# Shaping a minibinder against MsrA

The target is peptide methionine sulfoxide reductase MsrA: MSLRLPHLFLFAVLAICGSGLRPAAAAAEVAAPAAHNEVITLGGGCFWCLEAVYTELKGVTKVESGYAGGTVANPDYRQVSSGSTGHAEVVQITFDPAQLSLENLLRVYFTIHDPTTLNRQGNDAGTQYRSIAFYRDDKQKAAIDNAIAETAASNEWTGKIVTQVVPFKVFYKAENYHQQYFELHGEEPYCQLVISPKIAKFRKHFHDLLKTS

The starting design is a 68-residue minibinder: MKVKATFEKKDDIYYIVFEDSPKPLELNETVYKAIKKVKEGKIRLELNGKYFNLEVSSNGFEVEVVDQ

This is the structural model for those sequences.
Amino acid sequence: MSLRLPHLFLFAVLAICGSGLRPAAAAAEVAAPAAHNEVITLGGGCFWCLEAVYTELKGVTKVESGYAGGTVANPDYRQVSSGSTGHAEVVQITFDPAQLSLENLLRVYFTIHDPTTLNRQGNDAGTQYRSIAFYRDDKQKAAIDNAIAETAASNEWTGKIVTQVVPFKVFYKAENYHQQYFELHGEEPYCQLVISPKIAKFRKHFHDLLKTS
Amino acid sequence: MKVKATFEKKDDIYYIVFEDSPKPLELNETVYKAIKKVKEGKIRLELNGKYFNLEVSSNGFEVEVVDQ
Repeated sequence: MSLRLPHLFLFAVLAICGSGLRPAAAAAEVAAPAAHNEVITLGGGCFWCLEAVYTELKGVTKVESGYAGGTVANPDYRQVSSGSTGHAEVVQITFDPAQLSLENLLRVYFTIHDPTTLNRQGNDAGTQYRSIAFYRDDKQKAAIDNAIAETAASNEWTGKIVTQVVPFKVFYKAENYHQQYFELHGEEPYCQLVISPKIAKFRKHFHDLLKTS
Repeated sequence: MKVKATFEKKDDIYYIVFEDSPKPLELNETVYKAIKKVKEGKIRLELNGKYFNLEVSSNGFEVEVVDQ
């Protein structure tokens, strides 16, 4: 129970010990190629907007709306919307990098949200709507940094990019009614006034990356 | 479709809130001034390249997104 023996001291004595007895040969026979899904967590305005876009991308297998980057554990929507938790609205995207490169995923991100407005996305004001990208390793961090540099050089946005680039710690999935919100509620005024224009821009710019319908 | 809306003011910023959405939207000063001048009737407003009608009456505010 308490003997997670990751430490060198116990392996020195009990290497020796049966807990390290998984034969290397058995592991080699199980090494059939696995699907290489990758996960990235991104915030940039309303998570309904981000979810609606990323569910249309080829190679994306799951998109979950939620909260990240704050200090309160297990927050709910009301707490996050108050601005008191430090959380941003985010999407957690699971994708197959053989079908969708991280570079193209991030080009979509920096096209569909304004990364130059501190603690705001269009008509959505508050720290929960901030531009923020979470990296899980150095490769993700480098890809995010490169996407920021590429976006800055493109003149697509007239302001300074203020996207926070921070290490991933934890993602809290939002309440069930937030999931697939645009799919279920697309005729509502918010969806028509805020989300639909972003989807139209996305489809125009990234036609070749869309799932086949 | 027509949806009831309310206006909220917080820290000198005006918001519109649609009855069926928990997400308030910030209004700019130009939109706020246009709404303030209407006691009763319908005004057409633009947000994010979309048009909507705001109907002001004794029963409050109703919003209809204009098809394009």

The site on MsrA includes a largely aromatic pocket formed by C46, F47, W48, Y77, Y129 and Y190, along with the acidic E89. Nearby, a target helix presents P189, L193 and P197, just after the acidic loop residues E187 and E188. Another target loop offers the polar N123 and D124.

All structures here are computed, and every binding outcome is a prediction drawn from them, not a measurement. Each mutant is made from the working design, the best so far, and compared with it.

## The sheet against the target helix

Per the model, L25M with L47N probably lowers affinity for the target. In the starting design, binder L25 rests against target N123, Y190 and V194, while binder L47 meets target N123 and L193. The mutant cannot be placed reliably, so its contacts are unknown. Polar asparagine may be a poor partner for L193, though either change could be responsible.

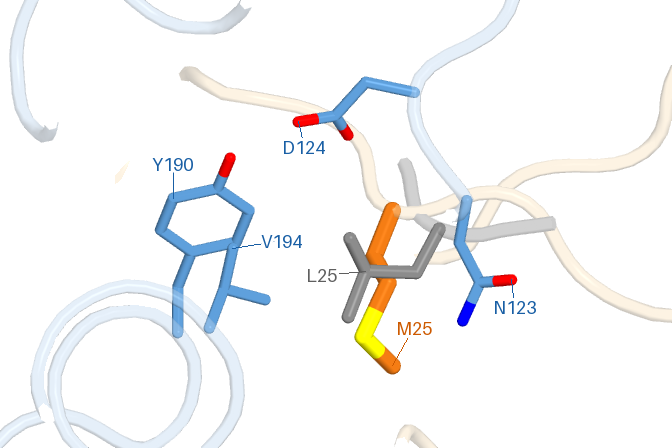
L25M is shown with the old side chain in gray, the new one in orange, and target N123, D124, Y190 and V194 in blue. These views use one predicted model apiece and draw its polar contacts as dashes; the description keeps to bonds found in a majority of the models.

Predicted binding by the S21V, L47E mutant trails that of the working design. Binder S21 only grazes target W48, Y181, E188 and Y190, whereas the change at 47 puts a charge where leucine lies against target L193. That mismatch is a plausible cause, but there is no dependable structure to check it against.

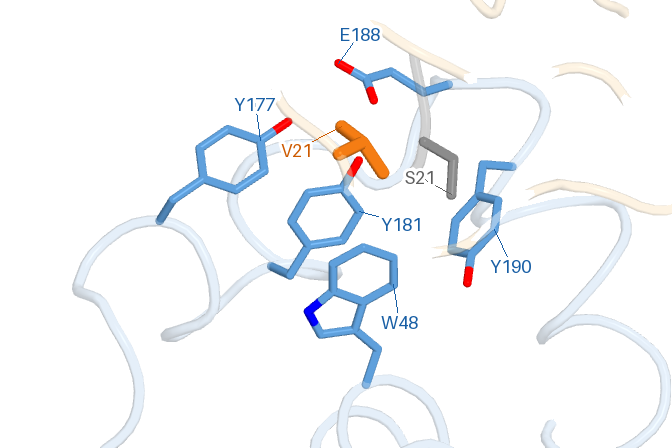
S21V is shown near target W48, Y177, Y181, E188 and Y190.

## The pocket and the neighboring sheet

Predicted affinity for the D20E, K23L mutant goes down. Binder K23 reaches from a loop into the target pocket, lying along C46, W48 and Y190, hydrogen bonding to Y77 and forming a salt bridge with E89. Leucine can make neither polar interaction, and D20E keeps a negative charge at a position close to target E188. How the mutant sits is uncertain.

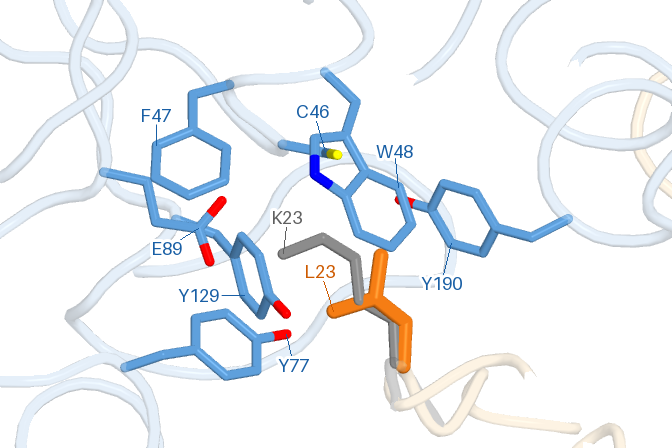
K23L, laid onto the earlier design's pose, is shown among target W48, Y77, E89 and Y190.

Incorporating K23E and E46F is expected to reduce affinity. Binder E46 has no lasting contact with the target, and the mutant finds no clear binding position. Suspicion falls on the charge reversal at 23, since target E89 would likely repel a glutamate.

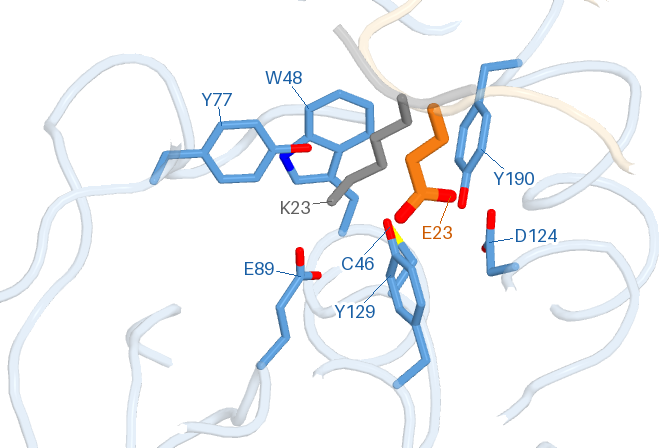
K23E, overlaid on the earlier design's pose, is shown with target W48, Y77, E89 and D124.

According to the model, K23M with L47Q probably weakens binding. Methionine has much of lysine's reach but no charge to pair with target E89, and glutamine makes binder position 47 more polar. No trustworthy arrangement emerges, and the two effects cannot be separated here.

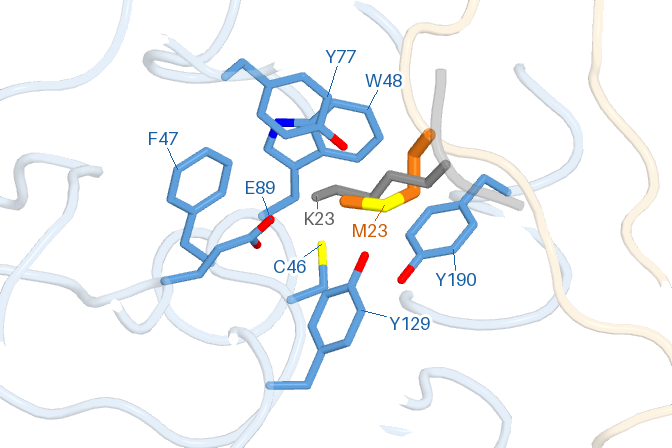
K23M is shown among target C46, W48, Y77, E89 and Y190.

With L47Q alone, modelled binding falls short of the working design's. Replacing the leucine that touches target N123 and L193 is enough to leave the binder's placement unresolved. Together with the asparagine and glutamate mutants, this suggests that position 47 needs a nonpolar side chain. The starting sequence remains the working design.

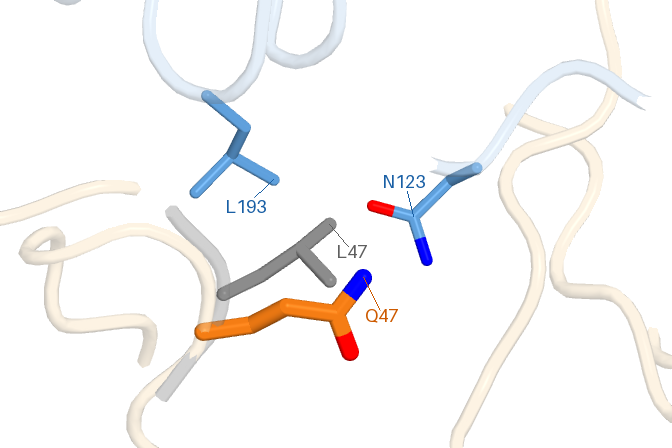
L47Q is shown beside target N123 and L193.

## The strand along the polar loop

Predicted affinity for the F18M, E26H mutant goes up. Binder F18 touches target P189 and L193, while methionine keeps only P189. Histidine at binder position 26 gives up glutamate's salt bridge to target R120, but still hydrogen bonds to N123 and now leans on D124.

Elsewhere, binder P22 gains a backbone hydrogen bond to target Y77, and binder D20 no longer sits close to the like-charged target E188. These shifts may explain the gain, though neither change can be credited alone. Both enter the working design.

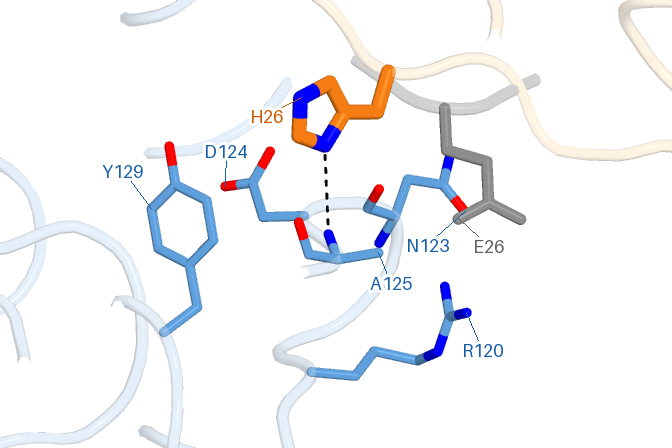
E26H is shown with target R120, N123 and D124.

Adding M1N and H26L is predicted to leave affinity about the same. Asparagine loses binder M1's contacts with target E187 and E188. Leucine at 26 stays against target N123 but drops the hydrogen bond and the D124 contact. These interactions seem dispensable, unless the changes offset each other. Neither is kept.

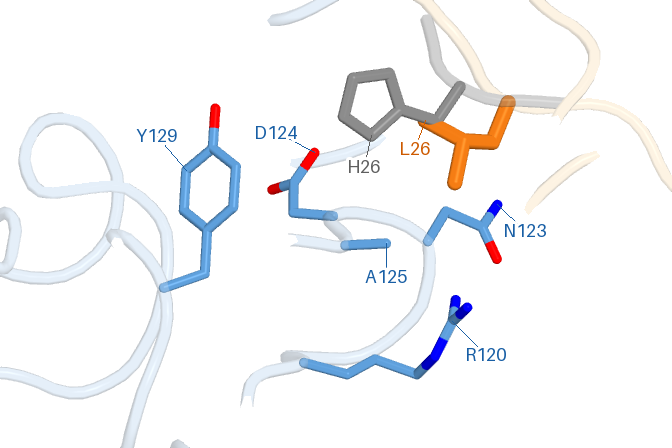
H26L is shown with target R120, N123 and D124.

## The pocket and its acidic rim

Per the model, K23R probably boosts affinity. Arginine preserves lysine's salt bridge to target E89 and hydrogen bond to Y77. It loses contact with target F47, but settles against Y77 and adds a hydrogen bond to Y129. Its flat, charged guanidinium group plausibly suits a pocket that is both aromatic and acidic. K23R is carried forward.

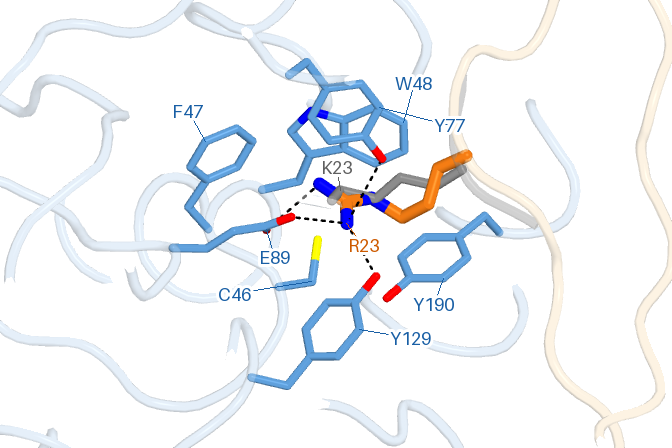
K23R is shown among target F47, W48, Y77, E89 and Y129.

Computed binding by the S21K, V31Q mutant surpasses that of the working design. Where serine only brushes the target, binder K21 forms a salt bridge with E188. Binder position 31, in a helix, goes from no stable contact to a glancing one with target N123. The new charge pair is the likelier explanation, although it is not tested alone. Both changes are kept.

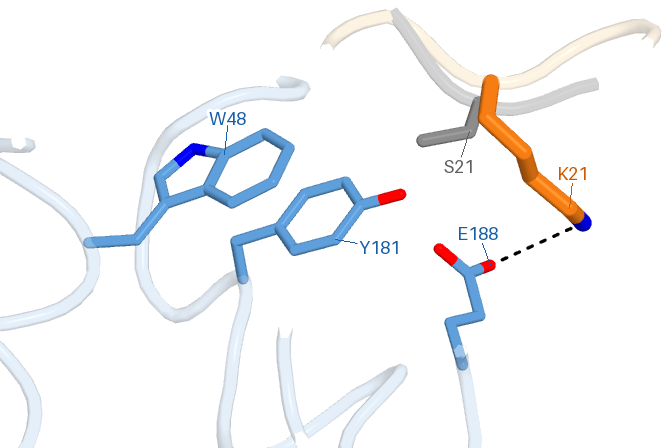
S21K is shown near target W48, Y181 and E188.

## Across the sheet and adjoining loops

Predicted affinity for the L25F, L27E mutant drops sharply. In the working design, binder L25 fits against target Y190 and L193, while binder L27 hardly reaches target N123. The model gives no reliable picture of the mutant complex. Phenylalanine may be too bulky here, or glutamate may disturb the binder's own packing.

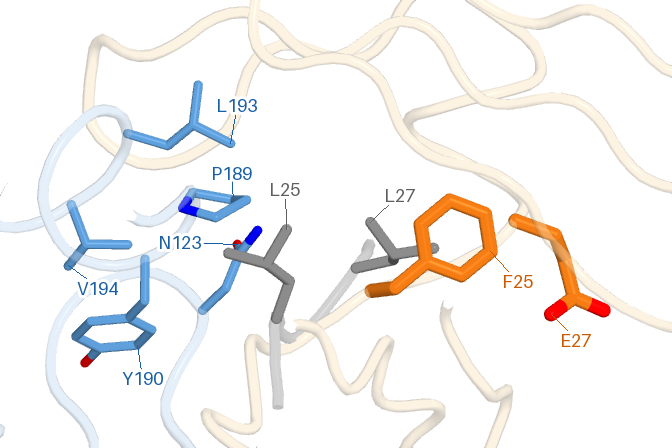
L25F and L27E, laid onto the earlier design's pose, are shown with target N123, Y190 and L193.

Incorporating N28T and F52Y is expected to reduce affinity greatly. Binder position 28 loses a faint contact with target N123, and tyrosine at 52 still meets target L193, as phenylalanine does. Binder H26 loses hydrogen bonds to target N123 and D124, yet the earlier H26L mutant tolerates similar losses. The contacts do not readily explain so large a drop.

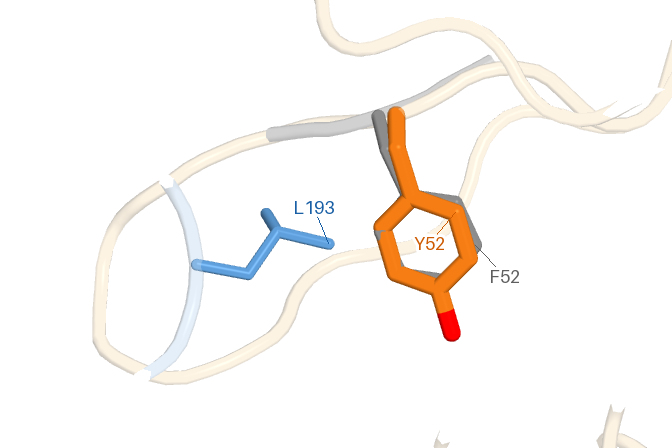
F52Y is shown against target L193.

The model indicates that M1E with R23K probably lowers affinity. Glutamate at binder position 1 loses methionine's contacts with target E187 and E188, which may repel it. Lysine at 23 keeps the salt bridge to target E89, but gives up the packing against Y77 and the bond to Y129. This agrees with the earlier preference for arginine, which stays.

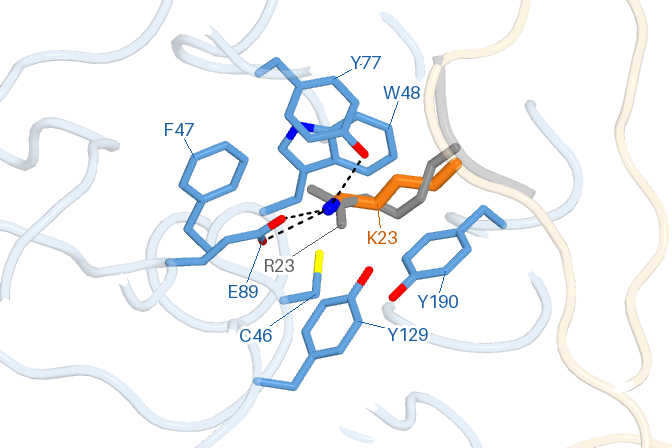
R23K is shown among target F47, W48, Y77, E89 and Y129.

Predicted binding by the F7L, Y15E mutant exceeds that of the working design. Neither binder strand position contacts the target consistently, before or after, so the contacts offer no explanation. Binder R23 even loses its hydrogen bond to target Y129, suggesting that this bond is not essential. Both changes join the working design.

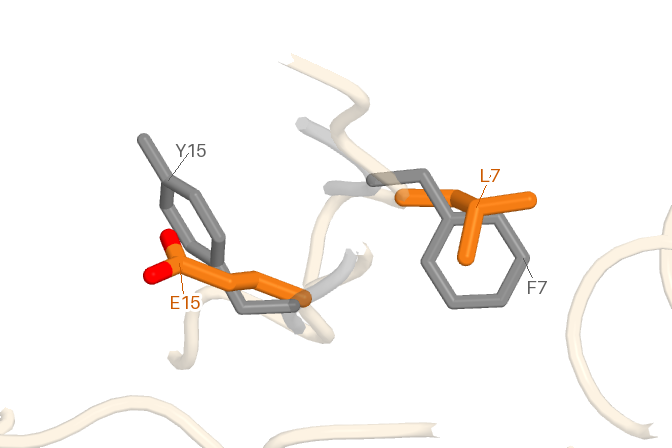
F7L and Y15E are shown, with no target residue close enough to be drawn.

Predicted affinity for the L25I, F52E mutant falls steeply. Isoleucine at binder position 25 retains target P189 and Y190 but loses L193, and glutamate at 52 abandons L193 too. Binder N48 and K50 also let go of that residue. Uncovering this hydrophobic side chain probably costs much more than a new hydrogen bond from binder Q31 to target N123 returns.

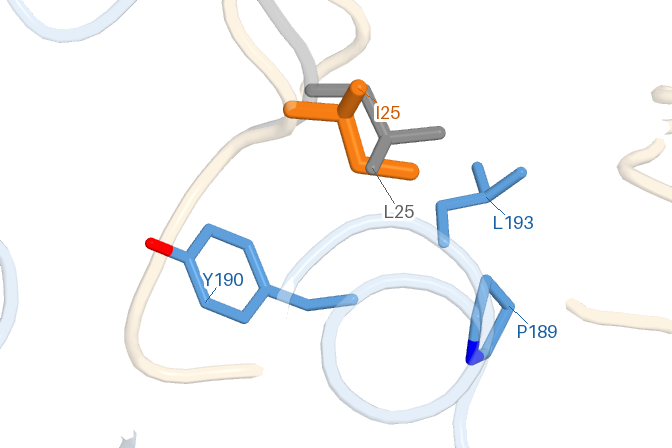
L25I is shown with target P189, Y190 and L193.

Introducing Y51F and V65K is predicted to reduce affinity. Either ring at binder position 51 only skims target L193. Binder V65 lies against target P189, Q192 and L193, whereas lysine keeps just Q192, so lost nonpolar packing is the likely cause. The working design stays as it is.

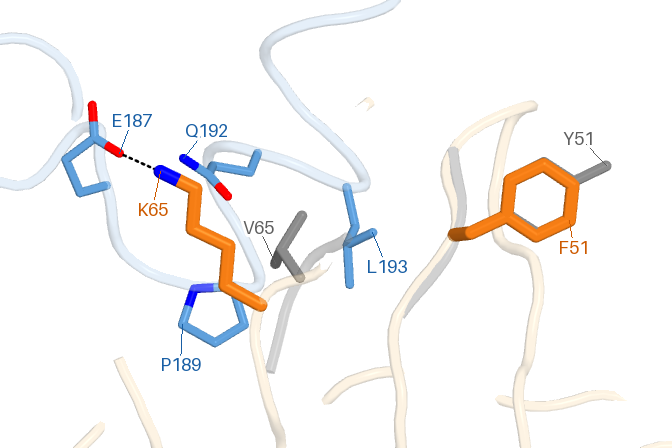
V65K and Y51F are shown with target E187, P189, Q192 and L193.

## The whole interface

The best design carries F7L, Y15E, F18M, S21K, K23R, E26H and V31Q. Its predicted binding is far better than the starting design's, and its interface is modelled with confidence.

Its sequence is: MKVKATLEKKDDIYEIVMEDKPRPLHLNETQYKAIKKVKEGKIRLELNGKYFNLEVSSNGFEVEVVDQ

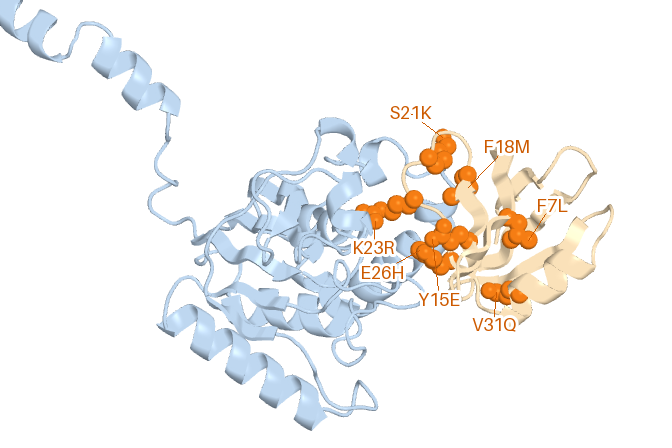
The final complex is shown with the target in pale blue, the binder in pale orange, and side chains that differ from the start as orange spheres.

The predictions favor a long, positive side chain at binder position 23, preferably arginine, reaching into the target's aromatic pocket to pair with E89. They also favor nonpolar cover for target P189 and L193, supplied by binder M18, L25, L47, F52 and V65.

At the edges, they favor binder K21 opposite target E188 and accept histidine or leucine at 26 beside target N123, although each appears only alongside another change. The paired F7L and Y15E changes show that positions away from the interface can matter too.

The predictions argue against neutral or acidic residues at binder position 23, and against polar or charged ones at 47, 52 and 65. Even conservative changes on this face deserve caution: every mutant that replaces L25 or F52, always with a second change, is predicted to bind less well.